A minibinder for a Cellulomonas RsiG-like domain

The surface this binder covers, on an RsiG-like domain-containing protein from Cellulomonas, is mostly helical. It brings together arginines from near the start of the chain, a mixed polar and nonpolar stretch from much later, and the loop at the chain's end.

Target sequence: MTSSALGHPLDELRQERRALRAEQARVGRWRRVVRARMDLVVASAARPEDLGAGMASVLPVDVVLEAPPPAALAGALEGTAAVREVGVLPALRDLDARLARYEDGVEQALHRVTDRLVERLARDPGAVAGLLARTTGRG

Starting binder, a helical protein of 71 residues: SKLQTLQIMVALYQASPDKKDHLEMLDKLAKVTPQKAFVLKKRDLLENSDEAFKEFEKFAESYAAAVKAAQ

The predicted pose of the binder on its target:
């Protein structure tokens, strides 16, 4: 009677696994965003030196012309003062640590579901044929 | 059998067509299959050769299509 509910037990595992993979990707993207903000805060706190000073004697002219002036470099940070505030680093570090724990929990759940899927397919030849018959040919 | 094991590998690919994910699923399969050496040899080939993975993808899609047509 397992098939009468429009769900095959193997299809339910596949769907659960797909959802966990999507969540894993989402938490990864959020960690990249949070880390990018922390990196910006740290990098902008220690101002890099200007470019191009004294380089005309040692670089080809066409390379020297590519050196952005200080005003162009400073302009890249315009409007970012709130994002670059050093005082937010502890909160960002805490958020990243929380995201790391969540990501680990999602990964552990994904491993458990994947183990069940692989074990089911390895032990039931009929499940393999059924899965192949129900899947699309998307690579 | 090796054929049966290959069929399982195709089913795992169809469930998750991403290369990294497929290799992870093959690692798990190796732990539960009597064909461990065969699975690991294929896994290493697919990991180390994009051409081999592309060929496996074509085989997997063709095989699944043939199974579907036989229904």
């Amino acid at each position: 009677m397992t098939s009468s509910a429009l769900g095959h037990p193997l299809d339910e595992l596949r769907q659960e696994r797909r959802a966990l993979r999507a969540e894993q990707a989402r938490v990864g993207r959020w960690r990249r965003v949070v880390r990018a903000r922390m990196d910006l805060v740290v990098a902008s706190a220690a101002r890099p030196e200007d470019l191009g000073a004294g380089m005309a004697s040692v670089l080809p002219v066409d390379v020297v012309l590519e050196a952005p002036p200080p005003a162009a470099l400073a302009g890249a940070l315009e409007g970012t003062a709130a994002v670059r505030e050093v005082g937010v680093l502890p909160a960002l570090r805490d958020l990243d640590a929380r995201l790391a724990r969540y990501e680990d929990g999602v990964e552990q759940a994904l491993h458990r579901v994947t183990d069940r899927l692989v074990e089911r397919l390895a032990r039931d030849p009929g499940a393999v044929a059924g899965l192949l018959a129900r899947t699309t040919g998307r690579g | 059998s090796k054929l049966q094991t290959l069929q399982i590998m195709v089913a795992l690919y169809q469930a998750s067509p991403d290369k990294k994910d497929h290799l992870e699923m093959l690692d798990k399969l190796a732990k539960v299959t009597p064909q461990k050496a065969f699975v690991l040899k294929k896994r290493d080939l697919l990991e180390n050769s994009d051409e081999a993975f592309k060929e496996f993808e074509k085989f997997a899609e063709s095989y699944a299509a043939a199974v579907k047509a036989a229904q």

All structures and outcomes here are computed predictions, and none has been measured in an experiment. Each round makes one or more substitutions in the template, meaning the best binder so far, and compares the variant with it.

Q: Round 1 makes M25D in binder helix 2, where Met25 rests against the target's Arg17, Thr114, Leu117 and Val118. True or false: the variant is predicted to bind less tightly than the template.

A: True, far less tightly, and the template stays. The variant has no reliably modelled position on the target. A short, charged aspartate probably cannot fill methionine's space and is costly to bury, even near an arginine.

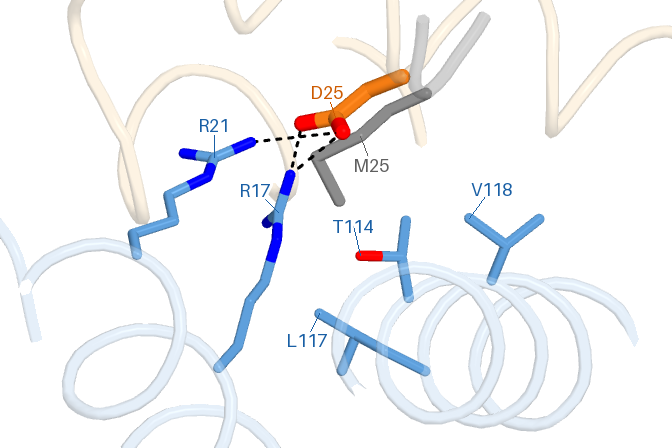
M25D, with the old side chain in gray, the new one in orange, and target Arg17, Arg21, Thr114, Leu117 and Val118 in blue. Only one of the repeated predictions is pictured each time, with dashes for its possible hydrogen bonds; only those that persist from model to model count as bonds in the text.

Q: Round 2 makes I8V/S16A/Q71I. Binder Ile8, in helix 1, touches target Leu121 and Ala122. In the binder's loops, Ser16 hydrogen-bonds to target Arg17 and Gln71 lies against target Ala133. Is this variant worth pursuing for binding?

A: Yes, it is predicted to bind better, and it becomes the template. Val8 and Ile71 keep the same partners, while Ala16 only grazes target Arg17. Isoleucine may suit the nonpolar Ala133 better than glutamine does, but no single substitution can take the credit.

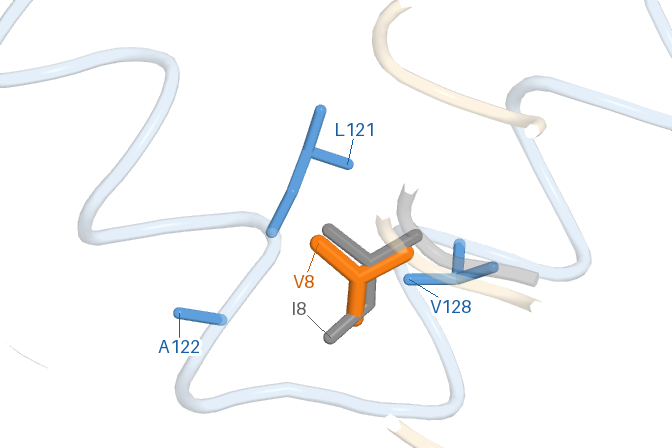
I8V beside target Leu121, Ala122 and Val128.

Q: Round 3 changes binder Glu61, a helix 4 residue with no lasting target contact. Determine whether predicted binding rises after E61I.

A: No, it stays about flat, so the template keeps Glu61. Ile61 just brushes target Gly139, probably too lightly to matter.

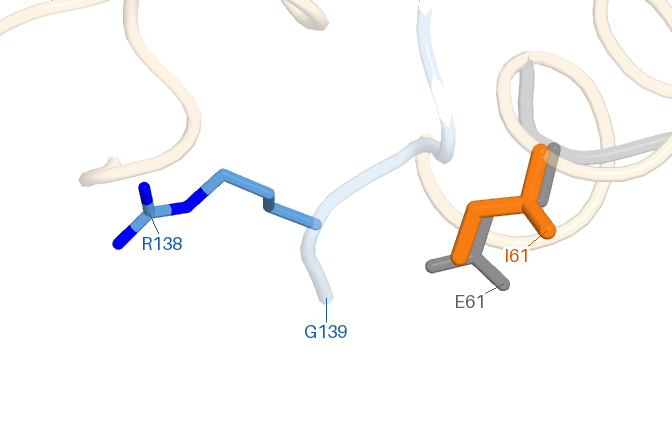
E61I with target Arg138 and Gly139.

Q: Round 4 makes A64T in binder helix 4, where Ala64 only just reaches target Leu132. True or false: the variant is predicted to bind less tightly than the template.

A: False; it is predicted to bind more tightly, and A64T is carried forward. Thr64 sits against target Leu132 and Thr135. Binder Val10 and Gln14 also pick up contact with Leu132, and binder Ala11 with target Val128. The larger threonine may fill a gap and help helix 1 settle.

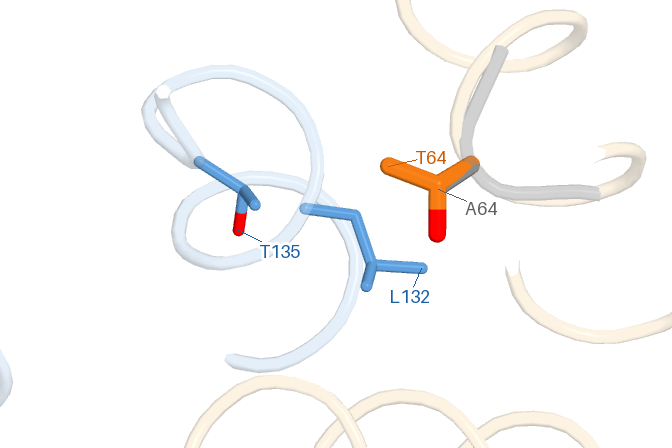
A64T with target Leu132 and Thr135.

Q: Round 5 makes K2E/V10S/E24D. In binder helix 1, Lys2 has no consistent target partner and Val10 touches target Leu132. In helix 2, Glu24 hydrogen-bonds to target His111. Is this variant worth pursuing for binding?

A: No, it is predicted to bind worse and is set aside. None of the new residues holds a target contact. Nearby contacts shift too, with binder Val8 trading target Ala122 for Pro125 and Val128. Losing valine's nonpolar contact or glutamate's reach could be responsible, but the effects cannot be separated.

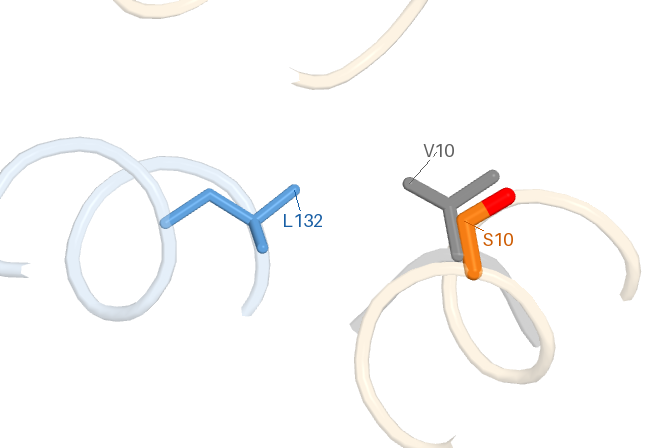
V10S beside target Leu132.

Q: Round 6 changes binder Val8, which meets target Leu121 and Ala122 from helix 1. Determine whether predicted binding rises after V8T.

A: No, it stays roughly level, and Val8 remains. Thr8 still touches target Leu121 and hydrogen-bonds to its backbone, but loses Ala122. Threonine is shaped like valine, with a hydroxyl in place of a methyl, so the new bond may offset the lost packing.

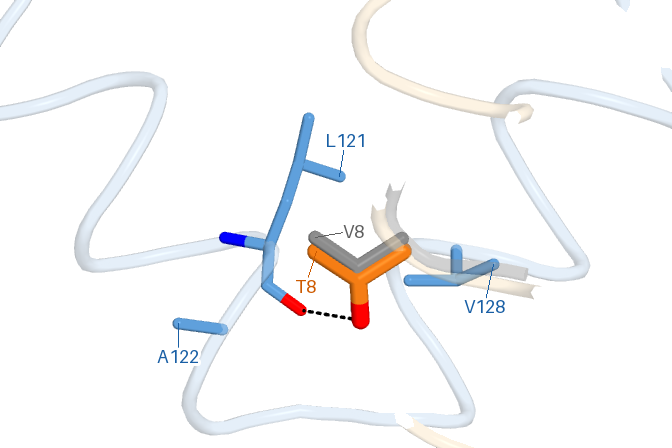
V8T with target Leu121, Ala122 and Val128.

Q: Round 7 makes F38Y in binder helix 3, where Phe38 has no regular contact with the target. True or false: the variant is predicted to bind less tightly than the template.

A: False; predicted binding is roughly equal, and the template is unchanged. Tyr38 does not engage the target either, so its added hydroxyl presumably has little to contribute.

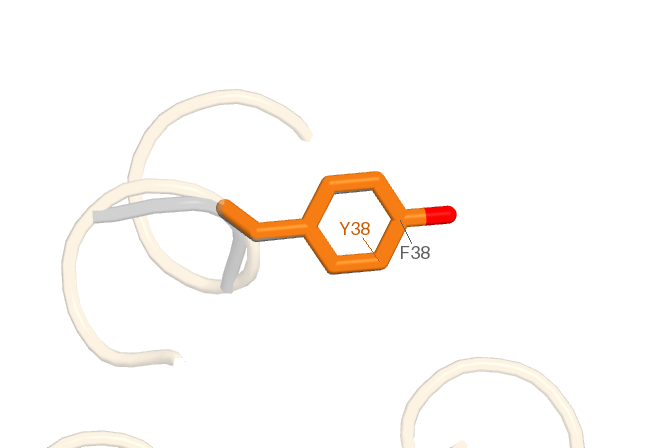
F38Y, with no target residue near enough to draw.

Q: Round 8 makes L29N in binder helix 2, where Leu29 leans on target Val118. Is the L29N variant worth pursuing for binding?

A: No, it is predicted to bind far worse, so Leu29 stays. No dependable bound arrangement emerges. Asparagine's polar amide probably cannot reproduce leucine's close fit against a valine side chain, which offers it no hydrogen bond.

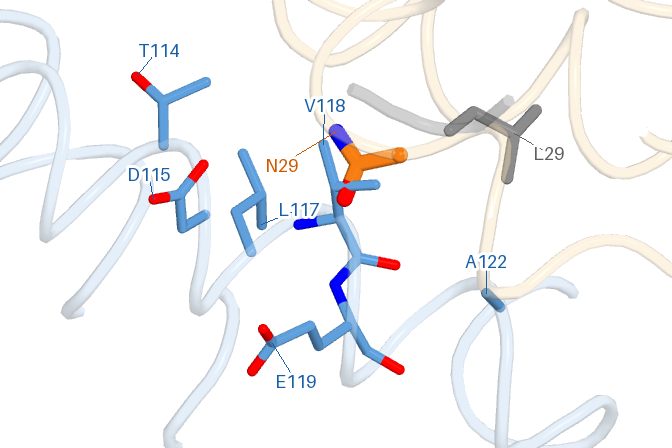
L29N laid onto the earlier design's pose, with target Thr114, Asp115, Leu117, Val118, Glu119 and Ala122.

Q: Round 9 changes binder Val10, which lies against target Leu132 from helix 1. Determine whether predicted binding rises after V10E.

A: No, it falls steeply, and the template keeps Val10. The variant cannot be placed on the target with confidence. A charge beside Leu132 likely disrupts the nonpolar packing there, which also fits the decline in the variant containing V10S.

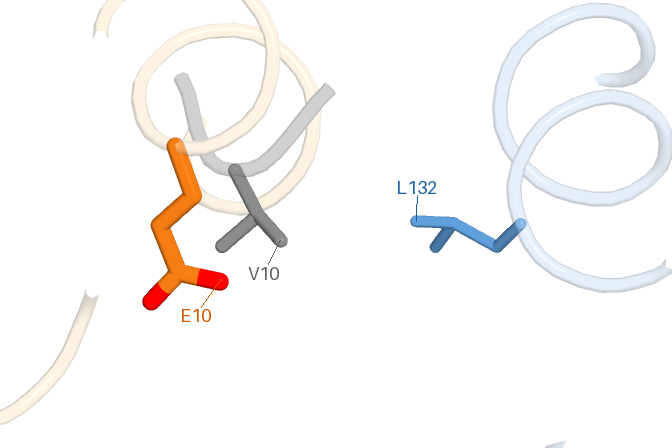
V10E beside target Leu132.

Q: Round 10 makes K28S in binder helix 2. Lys28 touches the target's Thr114, Asp115 and Val118, with a salt bridge to Asp115 and a hydrogen bond to His111. True or false: the variant is predicted to bind less tightly than the template.

A: False; predicted binding is about equal, and the template retains Lys28. Ser28 hydrogen-bonds to target Asp115 and still meets Val118, although binder Met25 loses target Thr114. Binder Lys31 now forms a salt bridge with Asp115, which may compensate for the missing lysine.

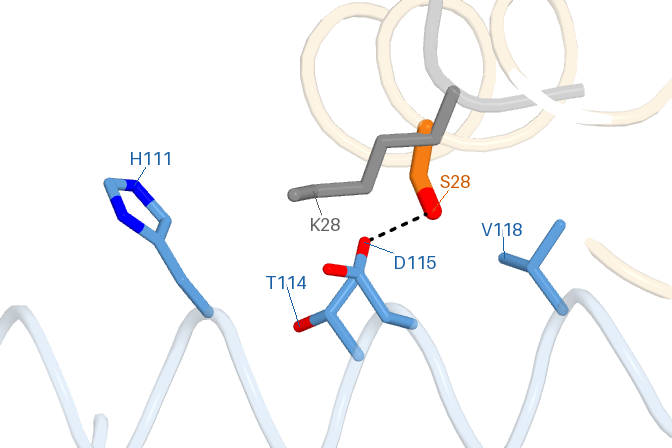
K28S with target His111, Thr114, Asp115 and Val118.

Q: Round 11 makes L12H in binder helix 1, where Leu12 nestles against target Val118 and Leu121. Is the L12H variant worth pursuing for binding?

A: No, it is expected to bind much worse and is dropped. Its position on the target is too uncertain for contacts to be read. Histidine's flat, polar ring is probably a poor match for these aliphatic side chains.

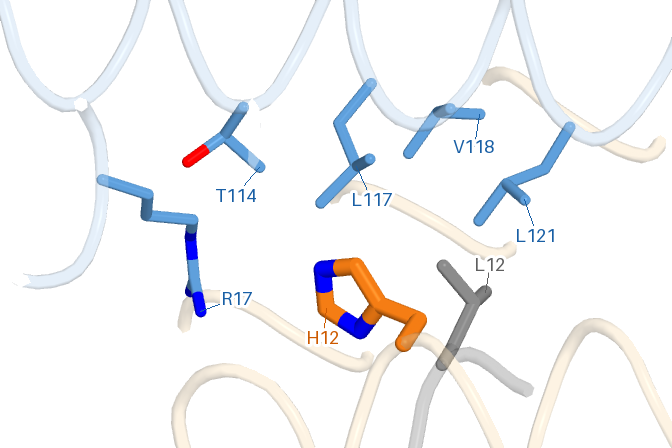
L12H with target Arg17, Thr114, Leu117, Val118 and Leu121.

Q: Round 12 changes binder Ala37, a helix 3 residue without a stable target contact. Determine whether predicted binding rises after A37K.

A: Yes, it rises, and A37K joins the template. Lys37 has no stable target contact either. Elsewhere, the backbones of binder Tyr13 and Ala16 gain hydrogen bonds to target Arg138, and the backbone of binder Gln14 bonds to that of target Gly139. Binder Leu12 loses target Leu121. The new bonds may account for the gain, but the contacts do not explain how Lys37 brings them about.

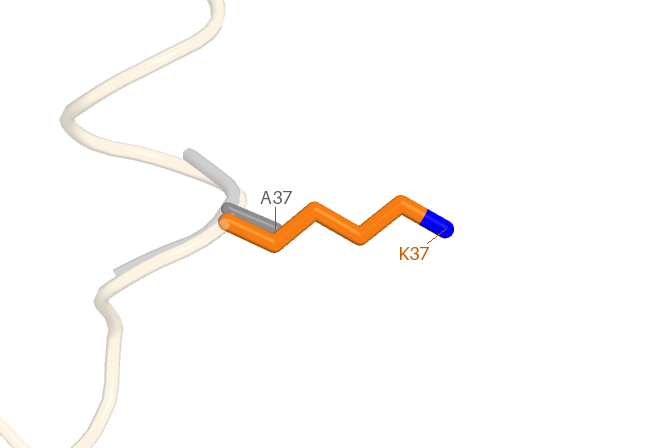
A37K, with no target residue close enough to show.

Q: Round 13 makes V8T in the updated template, where binder Val8 in helix 1 still touches target Leu121 and Ala122. True or false: the variant is predicted to bind less tightly than the template.

A: True, so Val8 stays. Thr8 makes the same contacts as in round 6, and binder Leu12 regains target Leu121. However, binder Tyr13 loses its hold on target Arg138, and binder Gln14 its backbone bond to target Arg14. A previously neutral substitution may cost more here because this template has different contacts to disturb.

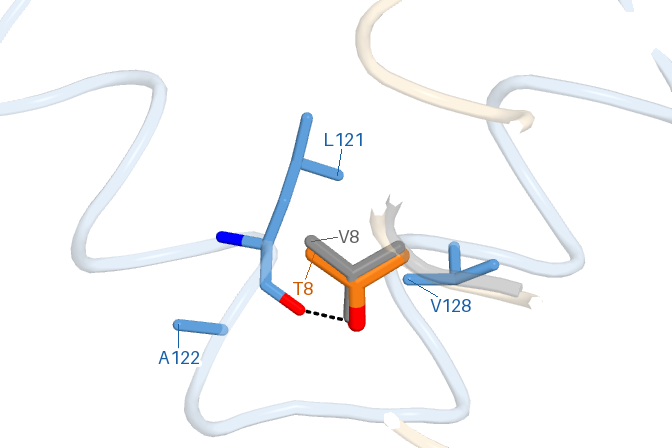
V8T beside target Leu121, Ala122 and Val128.

Q: Round 14 makes D21S in binder helix 2, where Asp21 forms salt bridges with target Arg17 and Arg21. Is the D21S variant worth pursuing for binding?

A: No, it is predicted to bind worse, and Asp21 is retained. Ser21 hydrogen-bonds to both arginines, but a neutral hydroxyl probably attracts them less than a carboxylate does. Binder Tyr13 and Gln14 also lose their bonds to target Arg138 and Gly139.

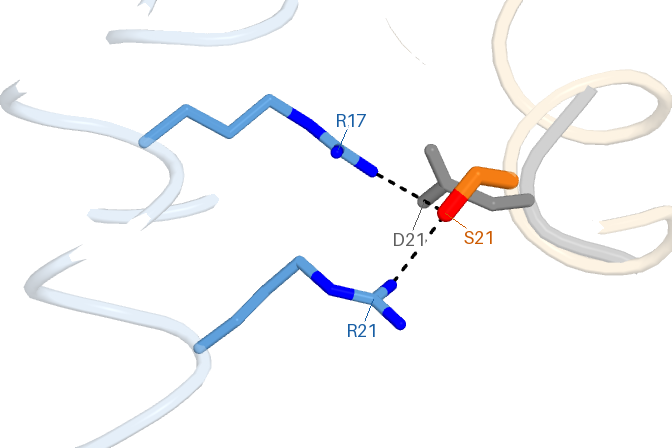
D21S with target Arg17 and Arg21.

Q: Round 15 makes Q7W/V32I/K68I. Binder Gln7 in helix 1 grazes target Val128, and binder Val32 in helix 2 skims target Val118, Glu119 and Ala122. Binder Lys68 in helix 4 touches target Ala133 and Thr135, hydrogen-bonding to the latter's backbone. Determine whether predicted binding rises.

A: No, it falls sharply, and none of these is kept. Trp7 still only grazes target Val128, Ile32 presses on target Val118 and Glu119, and Ile68 meets target Ala129, Leu132 and Ala133. The bond to Thr135 disappears, binder Val10 loses Leu132, and binder Tyr13 loses target Arg138. Added bulk or the lost bond may unsettle the fit, but no substitution can be singled out.

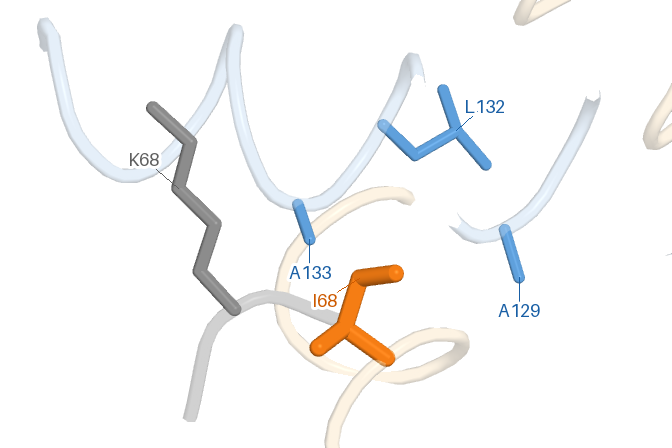
K68I, with the old binder laid onto the new pose beside target Ala129, Leu132 and Ala133.

Q: Round 16 makes L29I in binder helix 2, where Leu29 contacts target Val118. True or false: the variant is predicted to bind less tightly than the template.

A: True, by a wide margin, and Leu29 remains. Ile29 touches target Val118 and Ala122, but helix 1 changes partners: binder Leu12 trades Val118 for Leu121, and binder Val8 trades Ala122 for Pro125. Binder Tyr13 also loses its bond to target Arg138. Isoleucine branches closer to the backbone than leucine does, so together with L29N this suggests that the site needs leucine's shape as well as its nonpolar character.

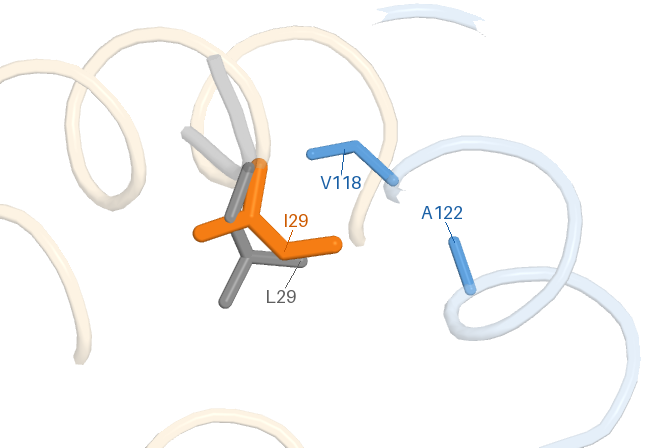
L29I with target Val118 and Ala122.

Q: Round 17 makes P17I in the loop after binder helix 1, where Pro17 rests on target Arg21 and Gly139. Is the P17I variant worth pursuing for binding?

A: No, its computed binding is worse, and Pro17 stays. Ile17 still touches target Arg21, and its backbone bonds to target Arg138. However, binder Asp18 loses its salt bridge to Arg21, and binder Gln14 its backbone bond to target Arg14. Proline's rigid ring may hold the loop in position for these interactions.

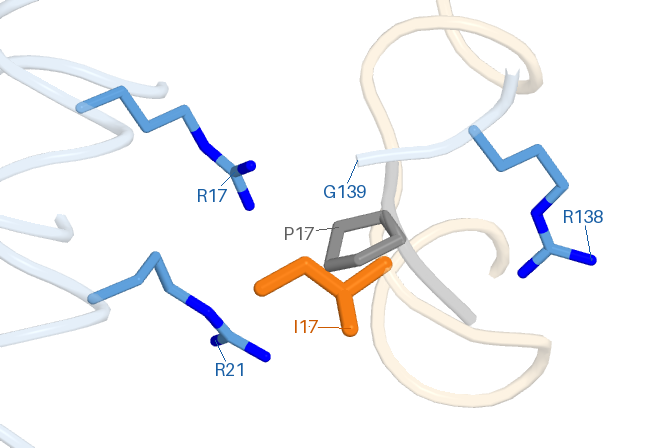
P17I with target Arg17, Arg21, Arg138 and Gly139.

The best design overall is the round 12 variant. It carries I8V/S16A/A37K/A64T/Q71I and is predicted to bind far better than the starting binder.

Final sequence: SKLQTLQVMVALYQAAPDKKDHLEMLDKLAKVTPQKKFVLKKRDLLENSDEAFKEFEKFAESYTAAVKAAI

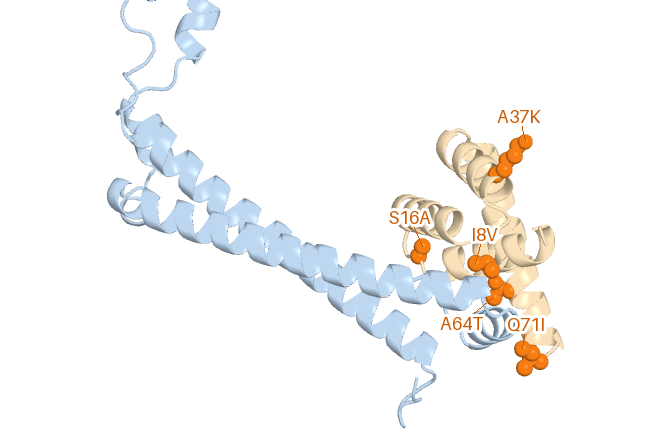
The final complex, with the target in pale blue, the binder in pale orange, and side chains that differ from the start as orange spheres.

Against this target, the predictions favor closely fitted nonpolar side chains on two patches. Around target Val118, they favor binder Leu12, Met25 and Leu29, with Val8 beside target Leu121 and Ala122. Around target Leu132, they favor binder Val10 and threonine over alanine at position 64, with Tyr63 and Val67 completing the contact.

Near the target's arginines, the predictions favor a negative charge at binder position 21, a proline at 17, and a backbone placed to hydrogen-bond with target Arg138 and Gly139. Binder Lys37 is favored too, apparently indirectly, while positions 28, 38 and 61 tolerate the substitutions tried. The changes to avoid are polar or charged replacements at binder positions 10, 12, 25 and 29, and even a similar nonpolar side chain, such as isoleucine at 29, where its shape alters the fit.